Substitutions in a nanobody designed against a YqaJ domain protein

The target is the YqaJ viral recombinase domain-containing protein from 16SrI.

Target sequence: MFSASLDGYNEKTNTLLEIKCPYVDENNNISSTWNGFFSHQEVPLNYGAQVQCQLYCSQAQFAYFLVYFRDTNYHLVRIYQDNNFINQMITDSKKYLELLHNAKQKLF

Starting nanobody (VHH, numbered sequentially along the chain): QVQLVESGGGLVQAGGSLRLSCGASGTISSVFNVGWYRQASGKQRELVASITDIGVINYADSVKGRFTISRDNAKNTVYLQMNSLKPEDTAVYYCKAVRIYGPRSLHYWGQGTQVTVSS

The two are predicted to dock like this:
Amino acid sequence: MFSASLDGYNEKTNTLLEIKCPYVDENNNISSTWNGFFSHQEVPLNYGAQVQCQLYCSQAQFAYFLVYFRDTNYHLVRIYQDNNFINQMITDSKKYLELLHNAKQKLF
Amino acid sequence: QVQLVESGGGLVQAGGSLRLSCGASGTISSVFNVGWYRQASGKQRELVASITDIGVINYADSVKGRFTISRDNAKNTVYLQMNSLKPEDTAVYYCKAVRIYGPRSLHYWGQGTQVTVSS
């Protein structure tokens, strides 16, 4: 049902790695997308949802989320599997597939 | 259901040291990222130092070399050792615990402890 692209996956430890290299302009500004990440450890919503999909598809319980700036400046956090989010994603996907099946009479 | 309690604040002369403690109740302290923030009167709350559940540490430029964050998982406590204190370090210091899920994350704040550095 779901698929995901992975930046890194270690099969022995069932560990995911996602790496982001945000653009930093010459005045050391970054996209407002990242404002909450550095001050409050808030992962941007679209990347957080992507990582939850990757966690579900891989059955891993967490992913390493590495955000790299210039030089040696980086932030590394774990993003933990959110069972409530994943259960809702599964429920919504089942409703969609059910509607598609009824409309097209096709099986996955 | 994580409660955070800061302690160790007080009045200290410039050049002195203080050690702040952030104790956590509940079952989840070792999997939380913890940060120390400060808010001076009339200013916005700013990140001072953070330590993740895997031990990755970050400092604000204004405190690098003077402050050290550390974590004792057995005591469920995060510390901020503040050395070479300056009057501009005067603020209410808060600890914050975060467990990152992405689309939603759990955030808990302590009530704060006052640090006053006299010249």

Every structure and outcome described here is computed, and none rests on a binding measurement.

Variant 1 introduces N33T and D53V into the binder. N33, in CDR1, lies against target Q41 and hydrogen-bonds to it, while D53, in CDR2, forms a salt bridge with target R78 and a hydrogen bond with target Y80. Predicted affinity falls, and the starting sequence remains the working design. The variant cannot be placed reliably on the target. Valine can make neither of the aspartate's polar interactions and threonine may not reach Q41, so either substitution could be responsible.

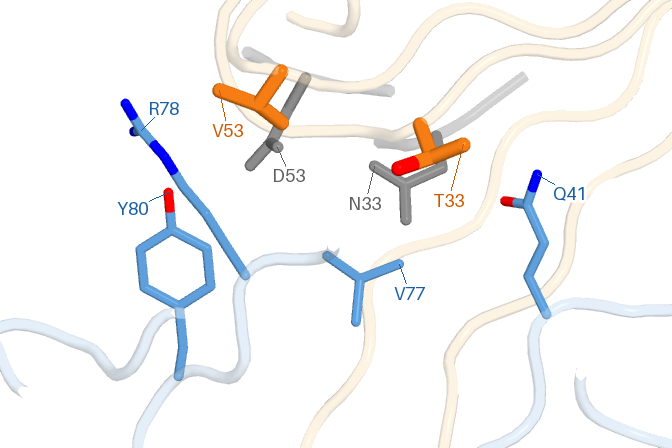
Binder substitutions D53V and N33T are shown with target Q41, V77, R78 and Y80, with old side chains in gray, new ones in orange and target residues in blue. In every panel, a dashed line is a polar contact in that particular model; the description keeps to bonds found in a majority of the models.

Variant 2 combines V31L in CDR1 with G55D in CDR2. V31 only grazes target Y80, and G55 has no consistent partner. The result is a predicted gain, and both substitutions enter the working design. L31 still only grazes Y80 and D55 finds no steady contact, although binder K96 acquires a hydrogen bond to the backbone of target H40. Contacts at the substituted positions do not explain the gain.

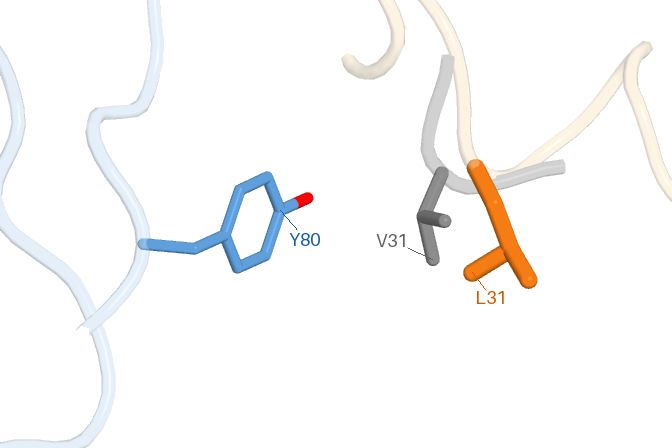
Binder substitution V31L is shown beside target Y80.

Variant 3 carries I54D in CDR2 with V98Y and P103T in CDR3. I54 rests on target Y64, L76 and R78, V98 brushes target H40 and Q41, and P103 sits against target G48, A49, Q52 and F85. Predicted affinity falls sharply, and the substitutions are dropped. No dependable model of the complex emerges. A charge placed against largely nonpolar strand residues, a bulky ring at position 98 and the loss of proline's fit against the helices are all plausible causes.

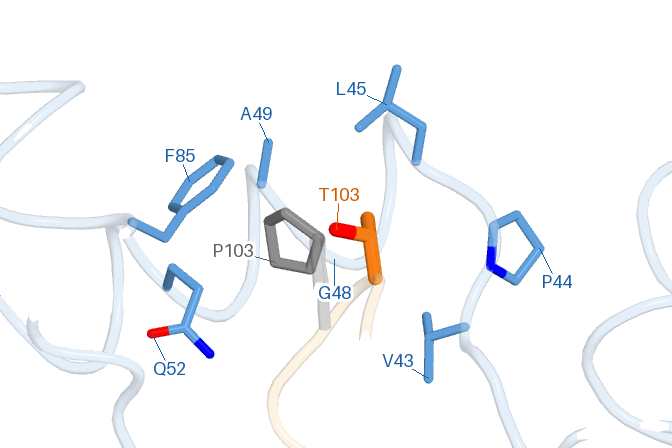
Binder substitution P103T is shown among target L45, G48, A49, Q52 and F85.

Variant 4 pairs T52L in CDR2 with R99I in CDR3. T52 makes marginal contact with target L76 and V77, and R99 lies against target Y80. A predicted loss follows, leaving the working design as it was. L52 skims L76 and I99 still meets Y80, but the binder shifts. Its F32 and D53 gain contacts with target R78, and its G102 forms a backbone hydrogen bond with target V43. Meanwhile, binder N33 and framework residue Y37 lose their hydrogen bonds to target Q41 and S39, respectively, which may cost more than the new contacts return.

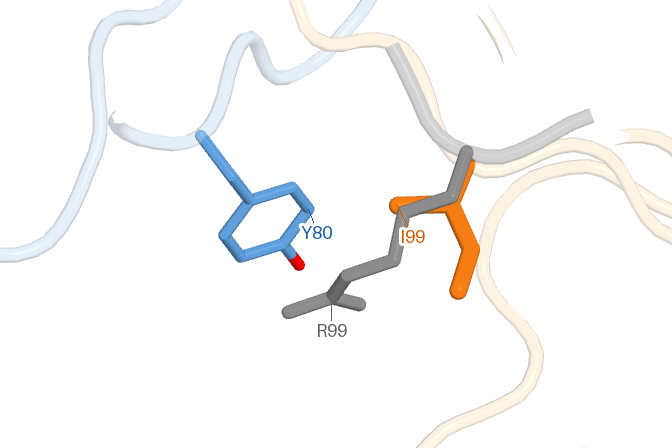
Binder substitution R99I is shown with target Y80.

Variant 5 makes R99K and S105N, both in CDR3. R99 leans on target Y80, whereas S105 has no regular contact. Predicted affinity is essentially unchanged, and the pair is not adopted. K99 keeps the Y80 contact, N105 just reaches target E42, and binder F32 also comes against Y80, but binder N33 lets go of target Q41. These changes may roughly cancel.

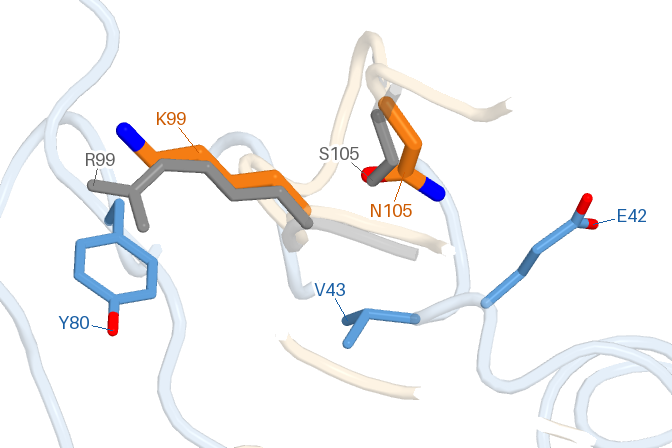
Binder substitutions R99K and S105N are shown with target E42, V43 and Y80.

Variant 6 alters CDR3 with Y101P and R104A. Y101 hydrogen-bonds through its backbone to target Q52 and lies along target Y80, Q81 and D82, while R104 forms a salt bridge with that same D82. The predicted loss is large, and neither substitution is kept. The binding arrangement becomes uncertain. Proline removes the aromatic ring and constrains the backbone, and alanine cannot pair with D82, so both probably loosen the loop's hold.

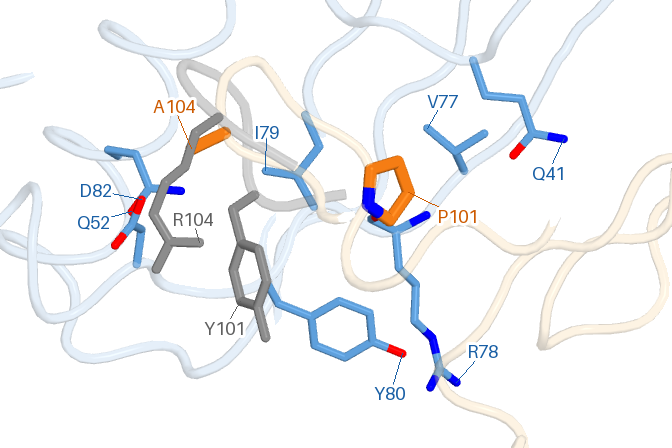
Binder substitutions Y101P and R104A are laid onto the earlier design's pose, near target Q52, Y80 and D82.

Variant 7 joins S50G and N58L in CDR2 to Y101M. S50 lightly touches target Q41 and N58 does the same with target Y74 and H75, while Y101 engages target Q52 and Y80 through D82. Predicted affinity falls steeply, and the variant is discarded. Its contacts cannot be assigned with confidence. Flexible methionine may be a poor replacement for the flat tyrosine ring, although the CDR2 substitutions could also contribute.

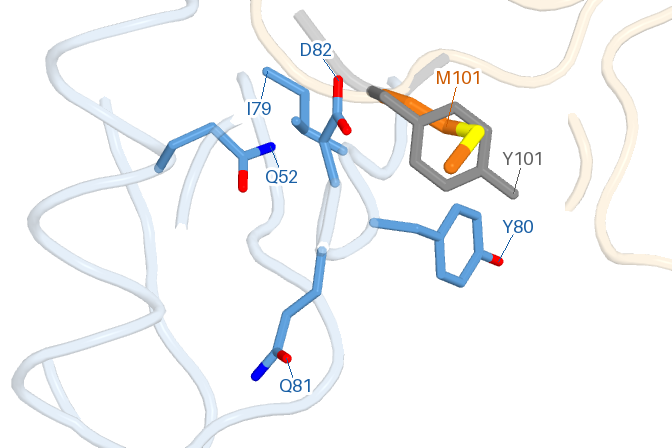
Binder substitution Y101M is shown with target Q52, I79, Y80, Q81 and D82.

Variant 8 carries F32Y in CDR1 and V98I in CDR3. F32 has no steady partner in the working design, and V98 only skims target H40 and Q41. Predicted affinity rises, and this variant becomes the working design. Y32 remains without a partner, but I98 now rests against Q41. Binder Y37 also gains contact with H40, while binder D53 loses its packing against target Y80 and binder K96 its bond to the H40 backbone. Isoleucine's extra carbon plausibly fills a small gap, though its effect cannot be separated from that of F32Y.

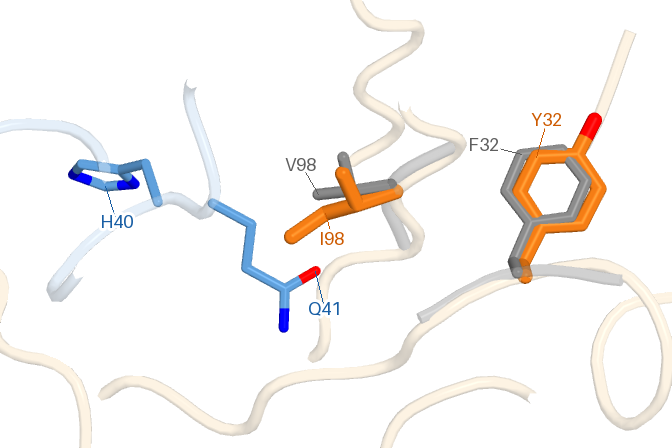
Binder substitutions V98I and F32Y are shown with target H40 and Q41.

Variant 9 combines N58D with I100S. N58 now lies against target H75 and hydrogen-bonds to it. I100, in CDR3, nestles among target Q41, V77 and I79 and pairs its backbone with that of target Y80. The outcome is a large predicted loss, and the working design stands. No reliable placement is found. Serine is probably too small and polar to cover V77 and I79, and a charge at position 58 may disturb the H75 contact.

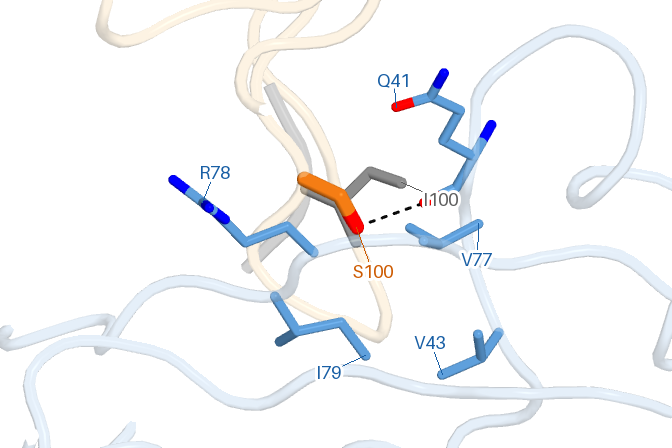
Binder substitution I100S is shown with target Q41, V43, V77, R78 and I79.

Variant 10 pairs V34T in CDR1 with R99K. V34 makes no consistent contact, and R99 rests on target Y80. Predicted affinity holds about level, so the working design is retained. T34 likewise has no partner, and K99 preserves the Y80 contact. As in variant 5, lysine's long side chain appears able to stand in for arginine's.

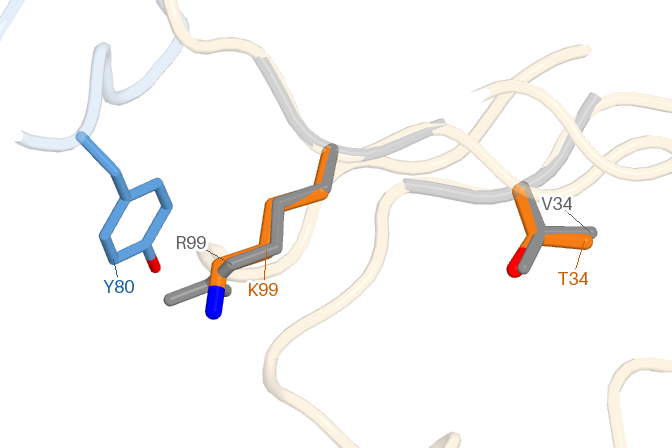
Binder substitutions R99K and V34T are shown with target Y80.

Variant 11 makes T52R and R104G. T52 sits at the edge of contact with target Q41, L76 and V77, and R104 forms the salt bridge to target D82. Predicted affinity falls far below that of the working design, which is kept. The model gives no trustworthy view of the new contacts. Arginine may be too large for position 52, while glycine removes the salt bridge and could make CDR3 more flexible.

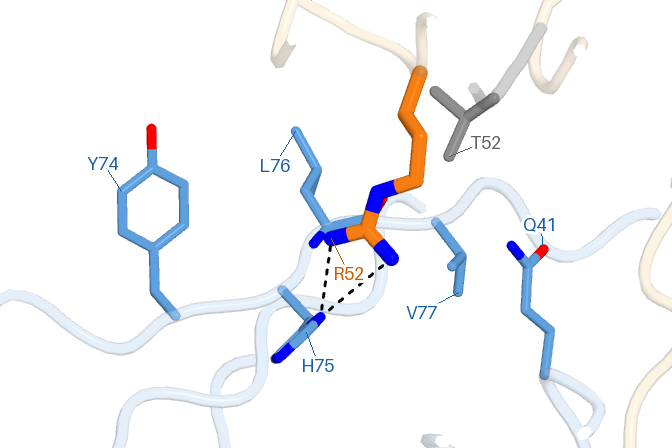
Binder substitution T52R is shown with target Q41 and Y74 through V77.

Variant 12 carries N33L in CDR1 and V56M in CDR2. N33 hydrogen-bonds to target Q41, and V56 sits against target L76. The pair brings a large predicted loss and is set aside. The binder's position is left unresolved. Leucine's side chain cannot hydrogen-bond to Q41, and the longer methionine may crowd L76.

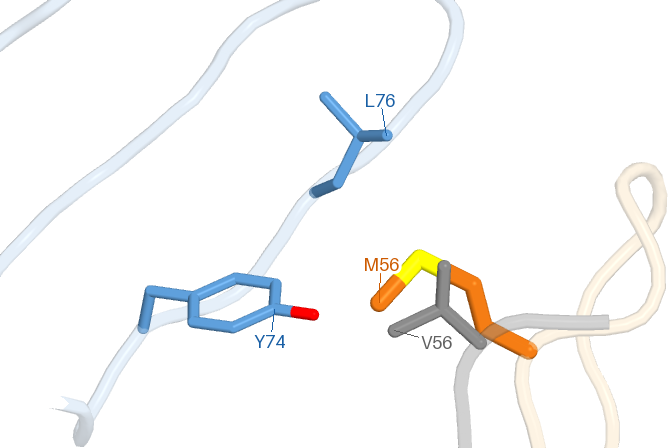
Binder substitution V56M is shown beside target Y74 and L76.

Variant 13 combines D53E with Y101K. D53 hydrogen-bonds to target Y80, and Y101 spans target Y80 through D82 while bonding to target Q52. Predicted affinity falls markedly, and neither is carried forward. E53 only brushes target V77 and R78, and K101 hardly reaches D82. Binder S105 and H107 gain contacts around target E42 and V43, but binder N33, I54 and V56 lose interactions with target Q41, Y64 and L76, respectively. A positive charge near D82 apparently does not make up for the lost ring and the weakened CDR2 contacts.

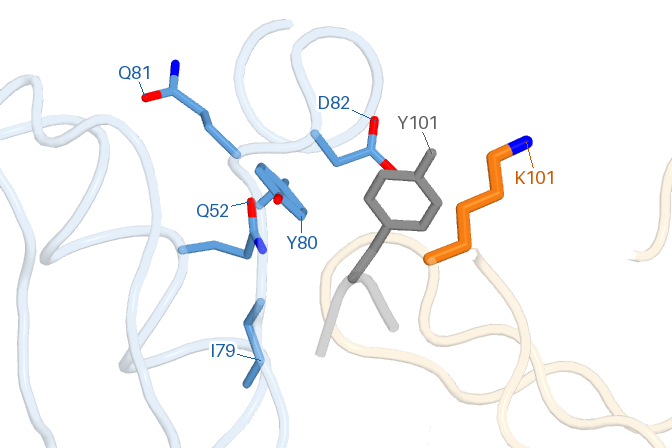
Binder substitution Y101K is shown with target Q52, I79, Y80, Q81 and D82.

Variant 14 changes adjacent CDR3 residues through Y101W and G102T. Y101 contacts target Q52 and Y80 through D82, and G102 passes close to target V43, G48, Q52 and I79. A large predicted loss results, and the working design is unchanged. No convincing complex is obtained. There may be little room for a side chain at position 102, and tryptophan may be oversized at 101.

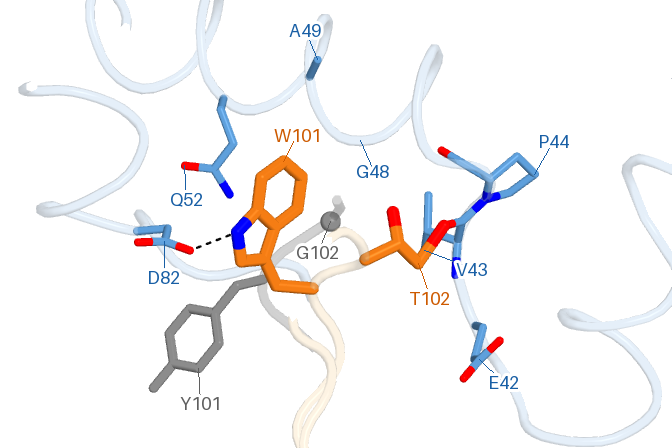
Binder substitutions Y101W and G102T are shown with target V43, G48, A49, Q52 and D82.

Variant 15 makes R99K, S105N and H107D, all in CDR3. R99 lies against target Y80, S105 grazes target Q41, and H107 lightly touches target H40 and E42. Together they give a predicted gain, and all three join the working design. K99 stays on Y80, N105 hydrogen-bonds to the backbone of Q41, and D107 has no steady contact. The new hydrogen bond is a plausible contributor. However, R99K and S105N made little difference in variant 5, so the gain may depend on H107D or on the substitutions adopted in variant 8.

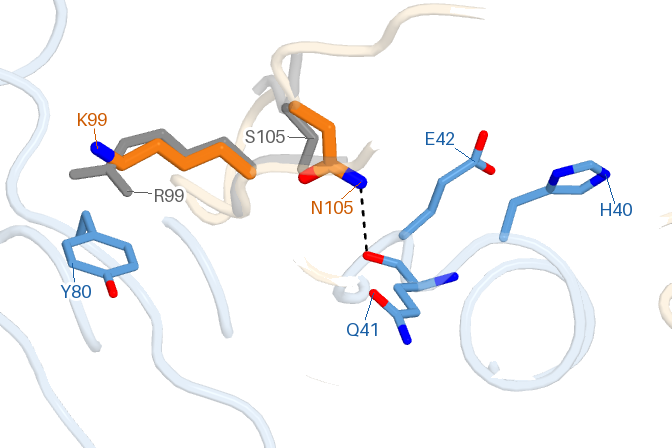
Binder substitutions S105N and R99K are shown with target H40, Q41, E42 and Y80.

Variant 16 carries I100W, Y101L and N105T. I100 fits among target Q41, V77 and I79, Y101 lies along target Y80 through D82, and N105 bonds to the Q41 backbone. Predicted affinity falls heavily, and the set is dropped. The new contacts are too uncertain to describe. Tryptophan may overfill the space that isoleucine occupies, leucine lacks tyrosine's flat face, and threonine may be too short to keep the hydrogen bond.

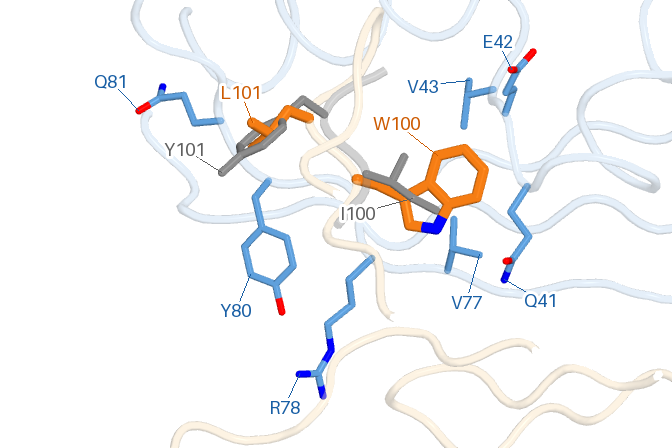
Binder substitutions I100W and Y101L are shown with target Q41, V43, V77, Y80 and Q81.

Variant 17 combines I54V, I100P and P103L. I54 rests on target Y64, L76 and R78, I100 contacts target Q41, V77 and I79 and the Y80 backbone, and P103 meets target L45, G48, Q52 and F85. The predicted loss is large, and none is retained. The binder has no well-defined position in the model. Proline lacks an amide hydrogen and could disrupt the backbone pairing with Y80, while valine may underfill its site and leucine may crowd the helices.

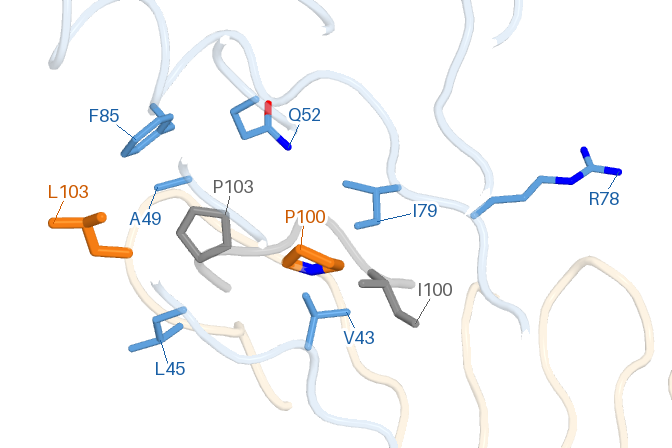
Binder substitutions P103L and I100P are shown with target L45, A49, Q52, I79 and F85.

The best design overall is variant 15, which carries V31L, F32Y, G55D, V98I, R99K, S105N and H107D. It shows a large predicted gain over the start, and its interface is modelled with moderate confidence.

Final sequence: QVQLVESGGGLVQAGGSLRLSCGASGTISSLYNVGWYRQASGKQRELVASITDIDVINYADSVKGRFTISRDNAKNTVYLQMNSLKPEDTAVYYCKAIKIYGPRNLDYWGQGTQVTVSS

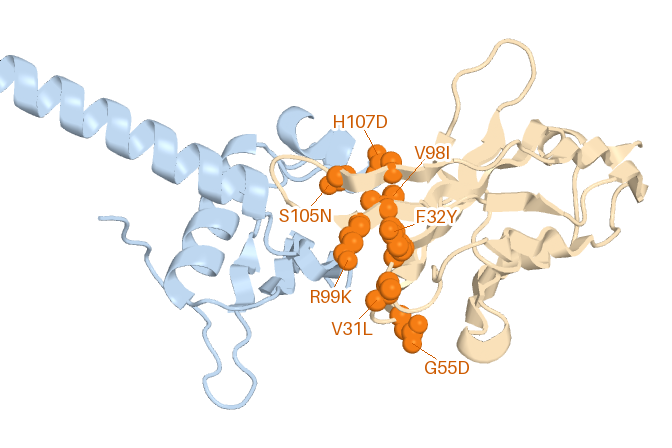
The whole final complex is shown with the target in pale blue, the binder in pale orange and the side chains that differ from the start as orange spheres.

The predictions favor a binder whose CDR3 lies between the target's strand at V77 through Y80 and the neighboring helices. This calls for a medium-sized hydrophobic residue at binder position 100, here isoleucine, with a backbone free to pair with target Y80. Tyrosine at 101 covers target Y80 through D82, glycine at 102 keeps the loop compact, proline at 103 fits against the helices, and arginine at 104 pairs with target D82. In CDR2, the favored arrangement has branched nonpolar I54 and V56 on target L76, with short polar D53 and N58 bonding to target Y80 and H75. The target's S39 through Q41 are met mainly by hydrogen-bonding side chains, namely binder N33, Y37, K96 and N105, with packing from binder I98 and framework L47 and W109. Binder position 99 accepts arginine or lysine.

The predicted gains come with changes around this core that leave its residues in place. The predictions disfavor variants that replace binder Y101, resize I100, disturb G102 or P103, alter I54 or V56, or give up the polar interactions of N33, D53 or R104, as well as those that put a larger residue at position 52. Because every variant carries several substitutions, these preferences for individual positions remain inferences.